# Mutating a minibinder against a Streptomyces DUF3499 protein

The target is a DUF3499 domain-containing protein from Streptomyces, possibly a single domain of it.

Target sequence: MDRQQILDSRDWEPGICFRHPCKGEVSTAHVETIRPPAGGIQDIRACEECVLAMEEERAAARLRLAEGADRAPHGGS

Starting binder sequence: SRYYDLVIEAPSPDGVNVIIKDANTGSLYDAAFVPRDLARRLRRRLAPYNNRTITEEQAEEASRIVAEILAEANQ

The predicted pose of the binder on its target:
């Protein structure tokens, strides 16, 4: 999926990027809802740069998983 | 067994991000911003986990440490 398709597939709203709060209020998209061990629910929003970076990382992770790669040590389990 | 990657980022002088994500899928486990005045304490407490692939138990511990540090800042 190219960069423009990734960006066009999301609903953009003003907000604070979770990785770049120094940018202040910028256009952000929802990327994930998490429930940290400390409790509560966090809606993670990210700027354009971060959305693209996260999609690249997730695509790389999917390729590793599809190849049957396991990050755990062999023989340990 | 599930494993996680922990990274501490400093995108600006205002503070650092702690990012914990599933090592296989990239899904977020925890994410938090820690202000500059707490960054040295955070780095010291998380030194065993920083830039490492860690277990779920270690990810829980790291997440609790971050929450503890942030809670102290609000007192």
């Amino acid at each position: 999926m190219d960069r423009q398709q990734i960006l066009d597939s999301r609903d953009w709203e003003p907000g604070i990027c979770f990785r770049h709060p120094c940018k202040g209020e910028v256009s952000t998209a929802h990327v994930e809802t998490i429930r940290p061990p400390a409790g509560g629910i966090q809606d993670i929003r990210a700027c354009e740069e971060c959305v693209l970076a996260m999609e690249e990382e997730r695509a790389a992770a999917r390729l590793r998983l599809a190849e049957g790669a396991d990050r755990a040590p062999h023989g340990g389990s | 067994s599930r494993y996680y990657d922990l990274v501490i980022e400093a995108p600006s002088p205002d503070g650092v991000n702690v990012i914990i994500k599933d090592a296989n899928t990239g899904s977020l486990y925890d994410a938090a911003f820690v202000p500059r005045d707490l960054a040295r304490r955070l780095r010291r407490r998380l030194a065993p986990y920083n830039n490492r692939t860690i277990t779920e138990e270690q990810a829980e511990e790291a997440s609790r440490i971050v929450a503890e540090i942030l809670a102290e800042a609000n007192q």

Nothing here rests on measurement; every structure and every effect is predicted.

## Step 1: Glu9→Tyr

Q: Predicted to be weaker or stronger: the binder with Glu9→Tyr?

A: Weaker, so the parent, meaning the best design so far, is unchanged. Glu9, in the binder's first strand, forms a salt bridge with target Arg19. With tyrosine, the binder cannot be placed reliably on the target, probably because the neutral ring cannot supply that charge pairing.

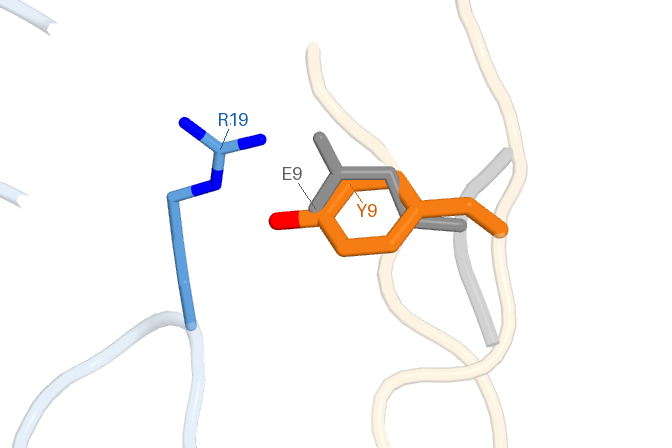
Glu9→Tyr laid onto the parent's pose near target Arg19, with the old side chain gray, the new one orange and target residues blue. Here and below, any dashes link polar atoms that lie close in one sampled model; the text follows the consensus of the predictions, so the two can differ.

## Step 2: Asn17→Tyr

Q: Tell me whether Asn17→Tyr affects how the binder is predicted to bind.

A: It seems to: binding weakens, and the mutation is dropped. Asn17, in the binder's second strand, hydrogen-bonds to the backbone of target Arg19. The variant's pose is uncertain. A long, rigid tyrosine likely cannot make the close approach that suits a small amide.

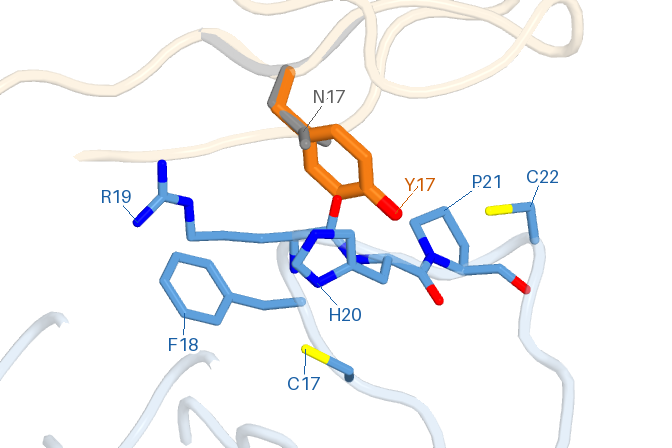
Asn17→Tyr laid onto the parent's pose beside target residues Cys17 through Cys22.

## Step 3: Tyr29→Lys

Q: Could Tyr29→Lys boost the binder's predicted affinity?

A: No, it likely stays level, and tyrosine is retained. From the binder's third strand, either side chain rests against target Pro37, and in the variant binder Asp30 reaches that proline too. Lysine's hydrocarbon stem may be an adequate substitute for the ring.

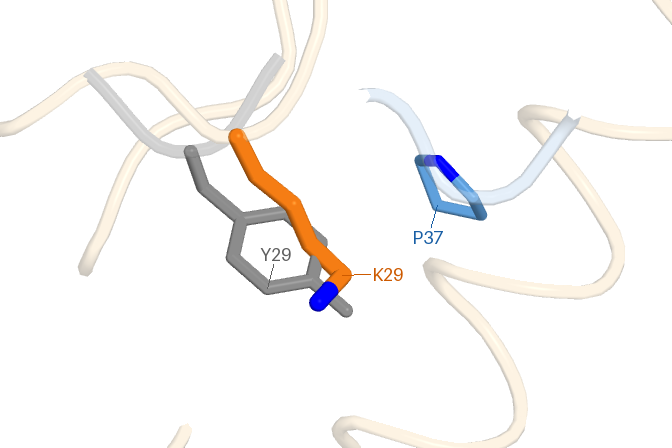
Tyr29→Lys next to target Pro37.

## Step 4: Ser63→Glu

Q: Does Ser63→Glu make this a weaker binder in the model?

A: Yes, weaker, so serine stays. Ser63, in the binder's second helix, sits against target Pro37, whereas the glutamate variant has no dependable pose. The spot may be too tight for a longer side chain, and proline offers nothing to balance a charge.

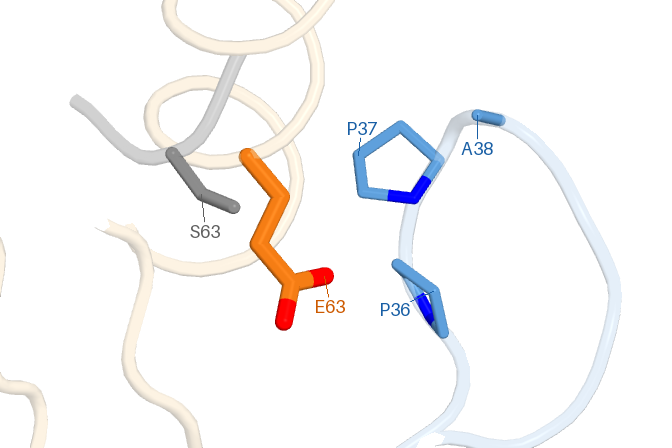
Ser63→Glu beside target Pro36, Pro37 and Ala38.

## Step 5: Glu9→Lys

Q: Tag the predicted binding of the Glu9→Lys variant as better, worse or a tie.

A: Worse, and it is set aside. A positive charge replaces the binder's salt-bridge partner for target Arg19, and the modelled complex becomes unreliable. Lysine may repel the arginine, but since neutral tyrosine also fares poorly, losing the acid is the likelier shared cause.

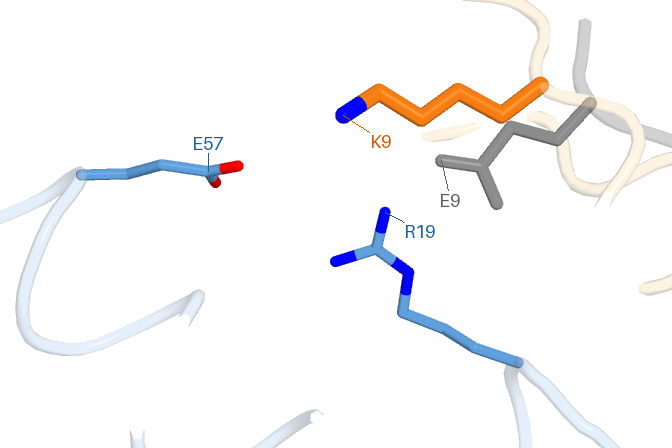
Glu9→Lys with target Arg19 and Glu57.

## Step 6: Pro11→Val

Q: Is the binder with Pro11→Val expected to be weaker or stronger?

A: Neither, and the parent stands. Pro11, in a binder loop, only grazes target Arg19 and Cys22, while valine brushes Arg19 and His20. Trading one set of faint contacts for another apparently matters little.

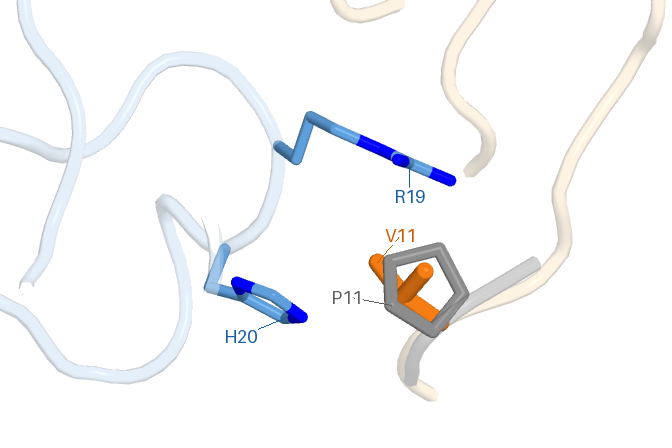
Pro11→Val near target Arg19 and His20.

## Step 7: Ile19→Lys

Q: Tell me whether Ile19→Lys affects modelled binding.

A: It seems to: binding weakens, so isoleucine remains. Ile19, in the binder's second strand, lightly contacts target Phe18 and Arg19. With lysine, no trustworthy pose emerges. A positive charge is plausibly unwelcome between a nonpolar ring and another positive side chain.

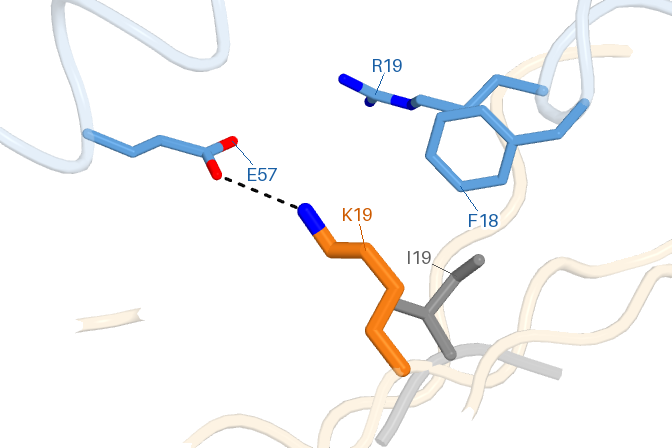
Ile19→Lys with target Phe18, Arg19 and Glu57.

## Step 8: Asp30→Glu

Q: Could Asp30→Glu raise the computed affinity?

A: No, it likely lowers it, and the mutation is discarded. Asp30, in the binder's third strand, lies against target Pro36. Glutamate keeps the charge and adds just one methylene, yet the binder's placement becomes doubtful. This suggests that aspartate's particular fit matters, beyond its charge.

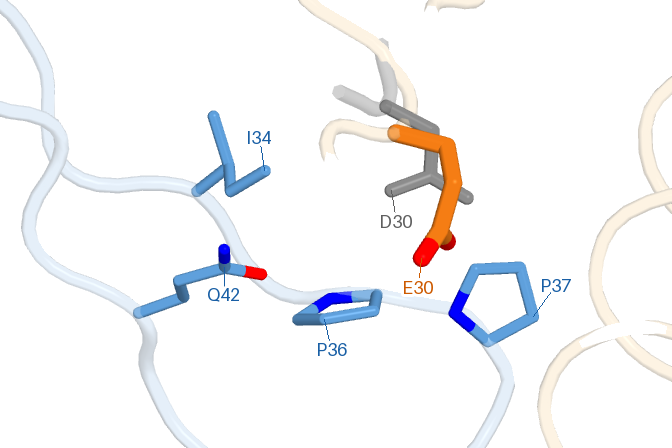
Asp30→Glu among target Ile34, Pro36, Pro37 and Gln42.

## Step 9: Ala31→Val

Q: Is Ala31→Val predicted to make this a weaker binder?

A: No, a stronger one, and the variant becomes the parent. Position 31, in the binder's third strand, touches target Phe18 both before and after. Valine's extra methyl groups probably cover the aromatic ring more fully, and its branched shape is well suited to a strand.

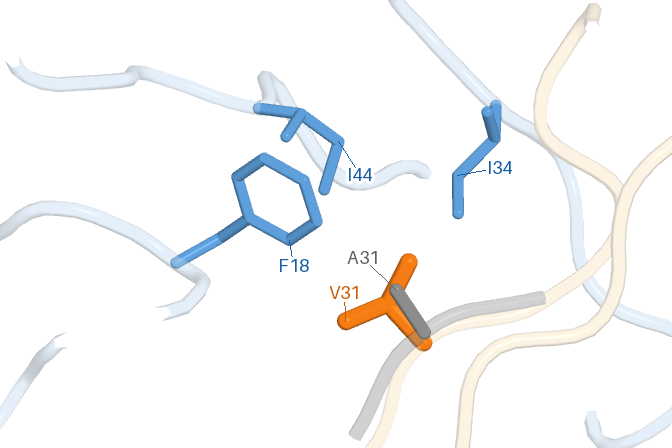
Ala31→Val facing target Phe18, Ile34 and Ile44.

## Step 10: Tyr3→Arg

Q: Better, worse or a tie: how does the Tyr3→Arg variant fare in the predictions?

A: A tie, so the Val31 parent continues unaltered. Neither tyrosine nor arginine at this position in the binder's first strand keeps a lasting contact with the target, which may be why so large a chemical change goes unnoticed.

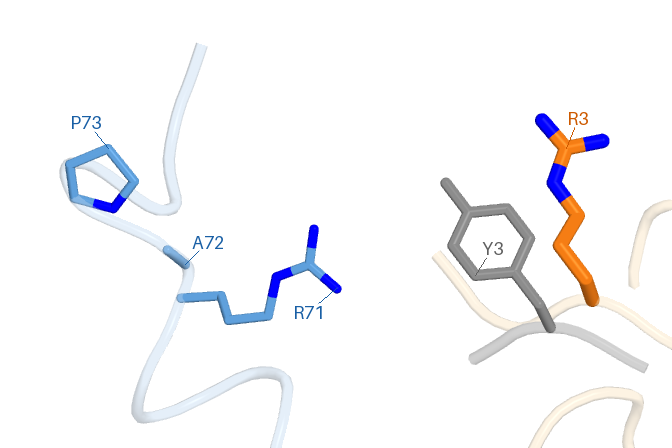
Tyr3→Arg with target Arg71, Ala72 and Pro73.

## Step 11: Asn24→Glu

Q: Weaker or stronger in the model: the binder with Asn24→Glu?

A: Neither, and asparagine stays. This binder loop residue leans on target Leu65 as either asparagine or glutamate. The contact survives, and a leucine has no way to reward the added charge, which may explain the even result.

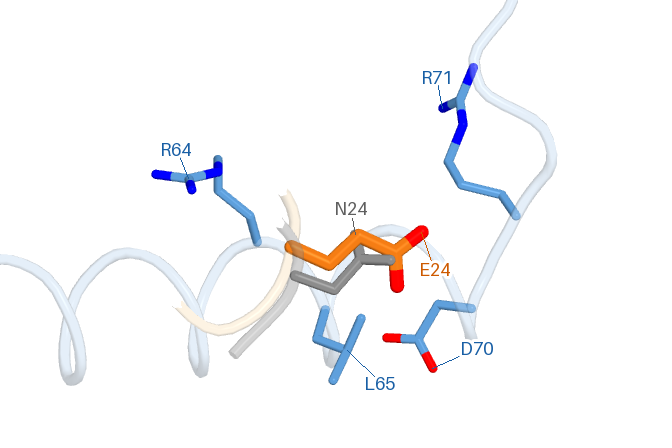
Asn24→Glu near target Arg64, Leu65, Asp70 and Arg71.

## Step 12: Tyr29→Trp

Q: Tell me whether Tyr29→Trp changes predicted binding.

A: It seems to: binding weakens, and the mutation is not kept. Tryptophan meets target Pro37 just as tyrosine does, but binder Asp30 shifts from target Pro36 to Pro37. The tolerated lysine also brings Asp30 to Pro37, though without giving up Pro36. The bulky indole may therefore do its harm by dislodging its neighbor.

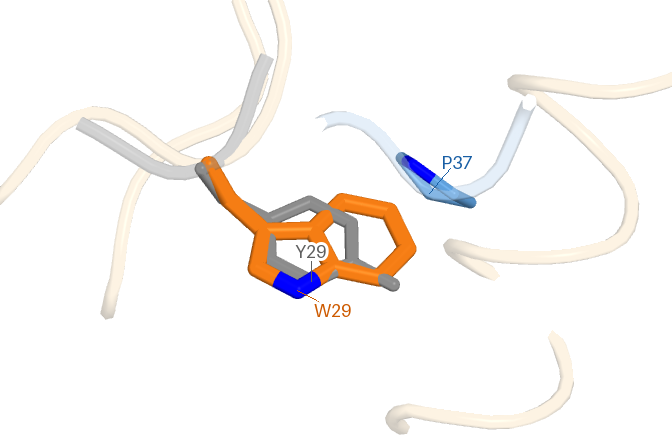
Tyr29→Trp against target Pro37.

## Step 13: Asp30→Ser

Q: Could Asp30→Ser boost the expected affinity?

A: No, it likely reduces it, so aspartate is retained. The binder's serine loses the contact with target Pro36 and only skims target Ile34. It appears too short for this site, where glutamate appears too long.

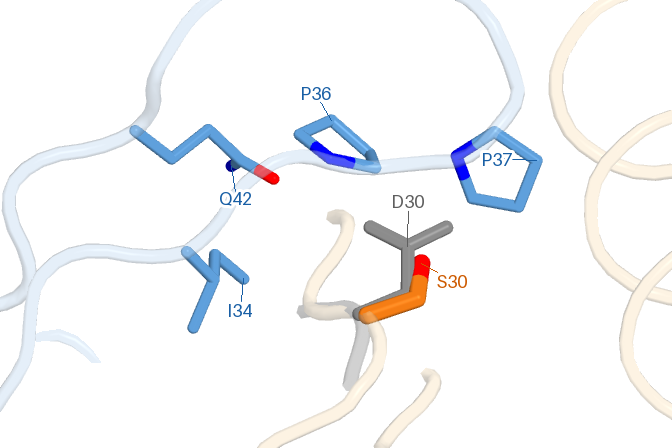
Asp30→Ser among target Ile34, Pro36, Pro37 and Gln42.

## Step 14: Arg64→Tyr

Q: Does Arg64→Tyr weaken the binder's computed hold on the target?

A: No, it strengthens it, and Tyr64 joins Val31 in the parent. Arg64, in the binder's second helix, has no persistent target contact. Tyrosine lies against target Pro37 and Ala38 and hydrogen-bonds to the Pro37 backbone. A ring bearing a hydroxyl seems well matched to a loop that offers small nonpolar side chains and accessible backbone.

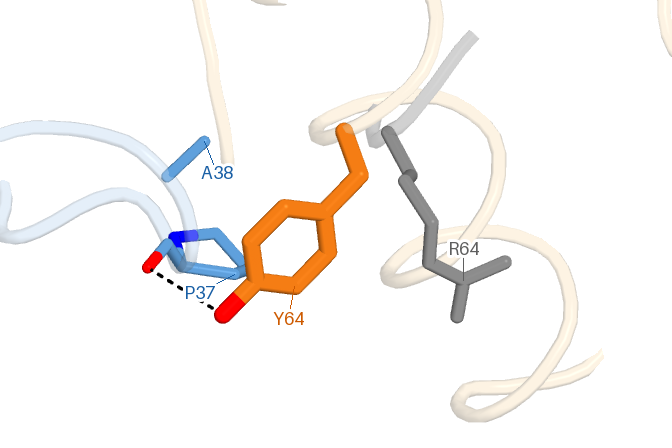
Arg64→Tyr beside target Pro37 and Ala38.

## Step 15: Pro11→Glu

Q: Label the Pro11→Glu variant's modelled binding: better, worse or a tie.

A: A tie, and proline is left in place. The binder's glutamate settles against target His20, replacing proline's glancing contacts with Arg19 and Cys22, but forms no salt bridge with that arginine. Together with the valine result, this suggests a tolerant position that contributes little.

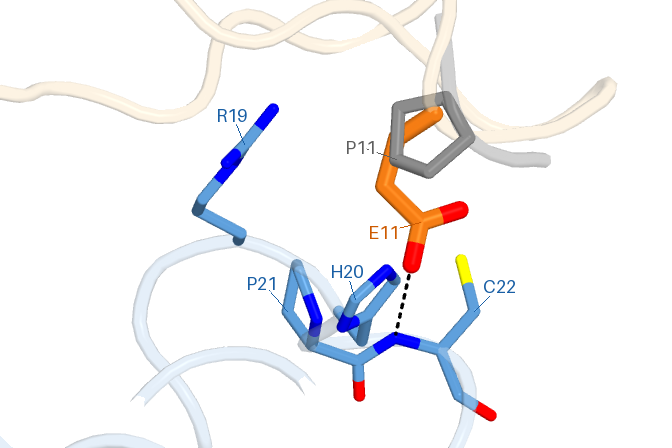
Pro11→Glu near target Arg19, His20, Pro21 and Cys22.

## Step 16: Glu60→Lys

Q: Is the binder with Glu60→Lys predicted to be weaker or stronger?

A: Much weaker, and the mutation is rejected. Glu60, in the binder's second helix, presses against target Pro37, and with lysine the model finds no convincing arrangement. Contact with an uncharged proline does not explain why reversing the charge costs so much.

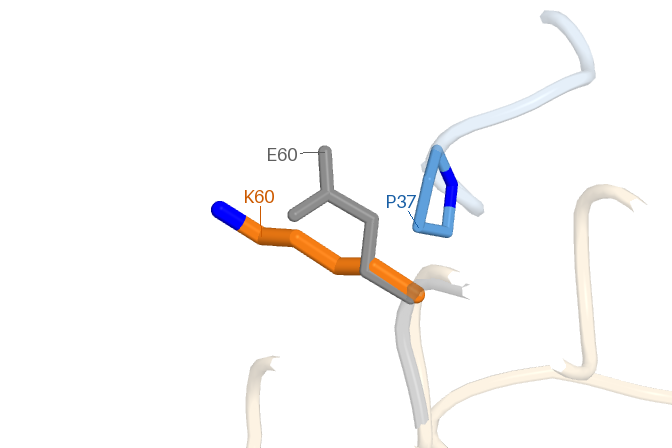
Glu60→Lys laid onto the parent's pose near target Pro37.

## Step 17: Asp30→Gly

Q: Tell me whether Asp30→Gly affects computed binding.

A: It seems to: binding weakens, so aspartate stays again. Like serine, the binder's glycine gives up target Pro36 for a marginal touch on Ile34. Glycine may also loosen the strand, but the simplest reading of all the replacements is that none reproduces aspartate's fit.

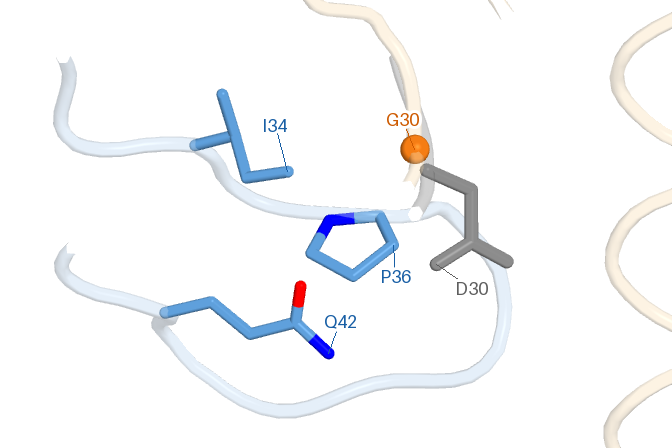
Asp30→Gly with target Ile34, Pro36 and Gln42.

## Step 18: Ile19→Leu

Q: Could Ile19→Leu improve the predicted affinity?

A: No, it likely stays level, and the parent keeps isoleucine. In this parent, binder Ile19 sits firmly against target Phe18 and Arg19, and leucine does the same. Given the earlier loss with lysine, nonpolar character seems to matter more here than where the side chain branches.

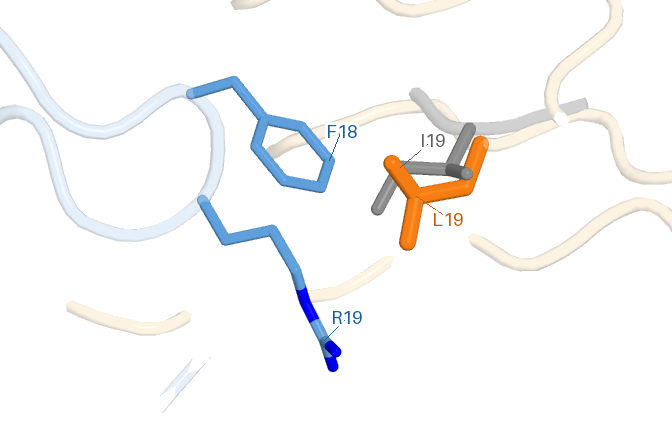
Ile19→Leu against target Phe18 and Arg19.

## Step 19: Gly26→Arg

Q: Does Gly26→Arg make this a weaker binder in the predictions?

A: No, a much stronger one, and it is carried forward. Gly26, in a binder loop, makes no sustained contact with the target. Arginine lies along Glu57, in a target helix, and forms a salt bridge with it. Binder Leu28 loses its contact with target Phe18, but the new charge pair apparently more than compensates.

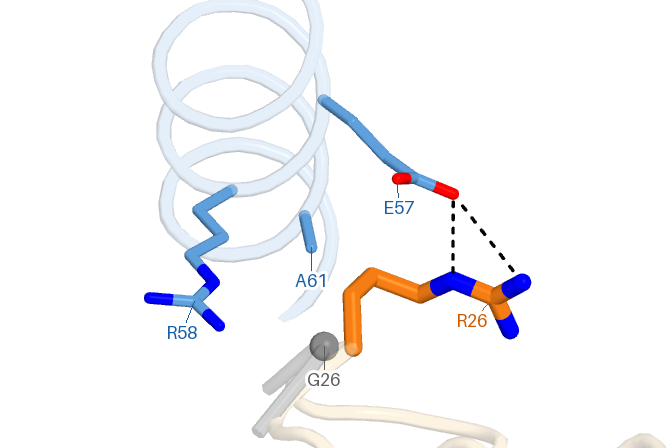
Gly26→Arg with target Glu57, Arg58 and Ala61.

## The resulting design

The best design combines Ala31→Val, Arg64→Tyr and Gly26→Arg. It is predicted to bind far better than the starting binder, and its interface is modelled with confidence.

Final binder sequence: SRYYDLVIEAPSPDGVNVIIKDANTRSLYDVAFVPRDLARRLRRRLAPYNNRTITEEQAEEASYIVAEILAEANQ

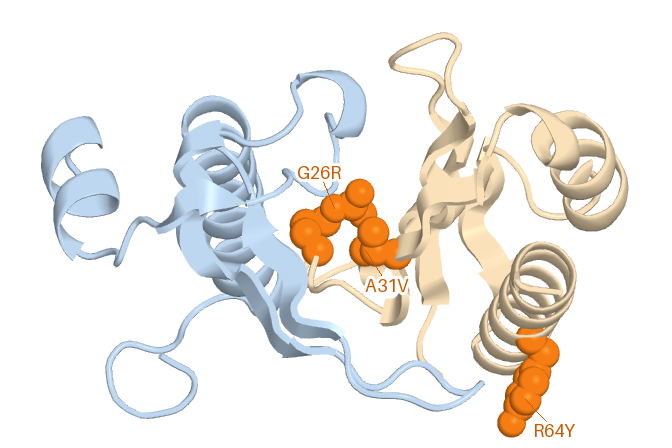
The whole final complex, with the target pale blue, the binder pale orange and the side chains that differ from the start as orange spheres.

## What this target wants from a binder

The predictions favor complementary charges at target Arg19 and Glu57. Arg19 pairs with an acid at binder position 9, and its backbone hydrogen-bonds to the small amide of binder Asn17. Glu57 pairs with binder Arg26 and Lys21, the latter never varied.

Around target Phe18, they favor aliphatic side chains: isoleucine or leucine at binder position 19, and valine over alanine at 31. In the final model, Val31 also touches target Ile34 and Ile44 and makes a backbone hydrogen bond with Gln42. Binder Leu28 makes another with target Glu32 and rests against Glu32, Ile44 and Met54. Binder Ser12 and Phe33 meet target Cys22 and Pro21, respectively, though neither they nor Leu28 are tested.

At the target loop from Pro36 to Ala38, the predictions favor a close fit: aspartate at binder position 30, tyrosine or lysine at 29, glutamate at 60, a small serine at 63 and tyrosine at 64. Both Tyr64 and Arg26 recruit positions that previously lacked a stable contact, although position 3 shows that this does not always happen. Binder positions 3, 11 and 24 accept the replacements tried without predicted gain.

The predictions argue against removing the binder's acid at 9, placing bulky rings at 17 or an indole at 29, lengthening or shortening Asp30, and putting glutamate at 63 or lysine at 19. Above all, they disfavor lysine at 60.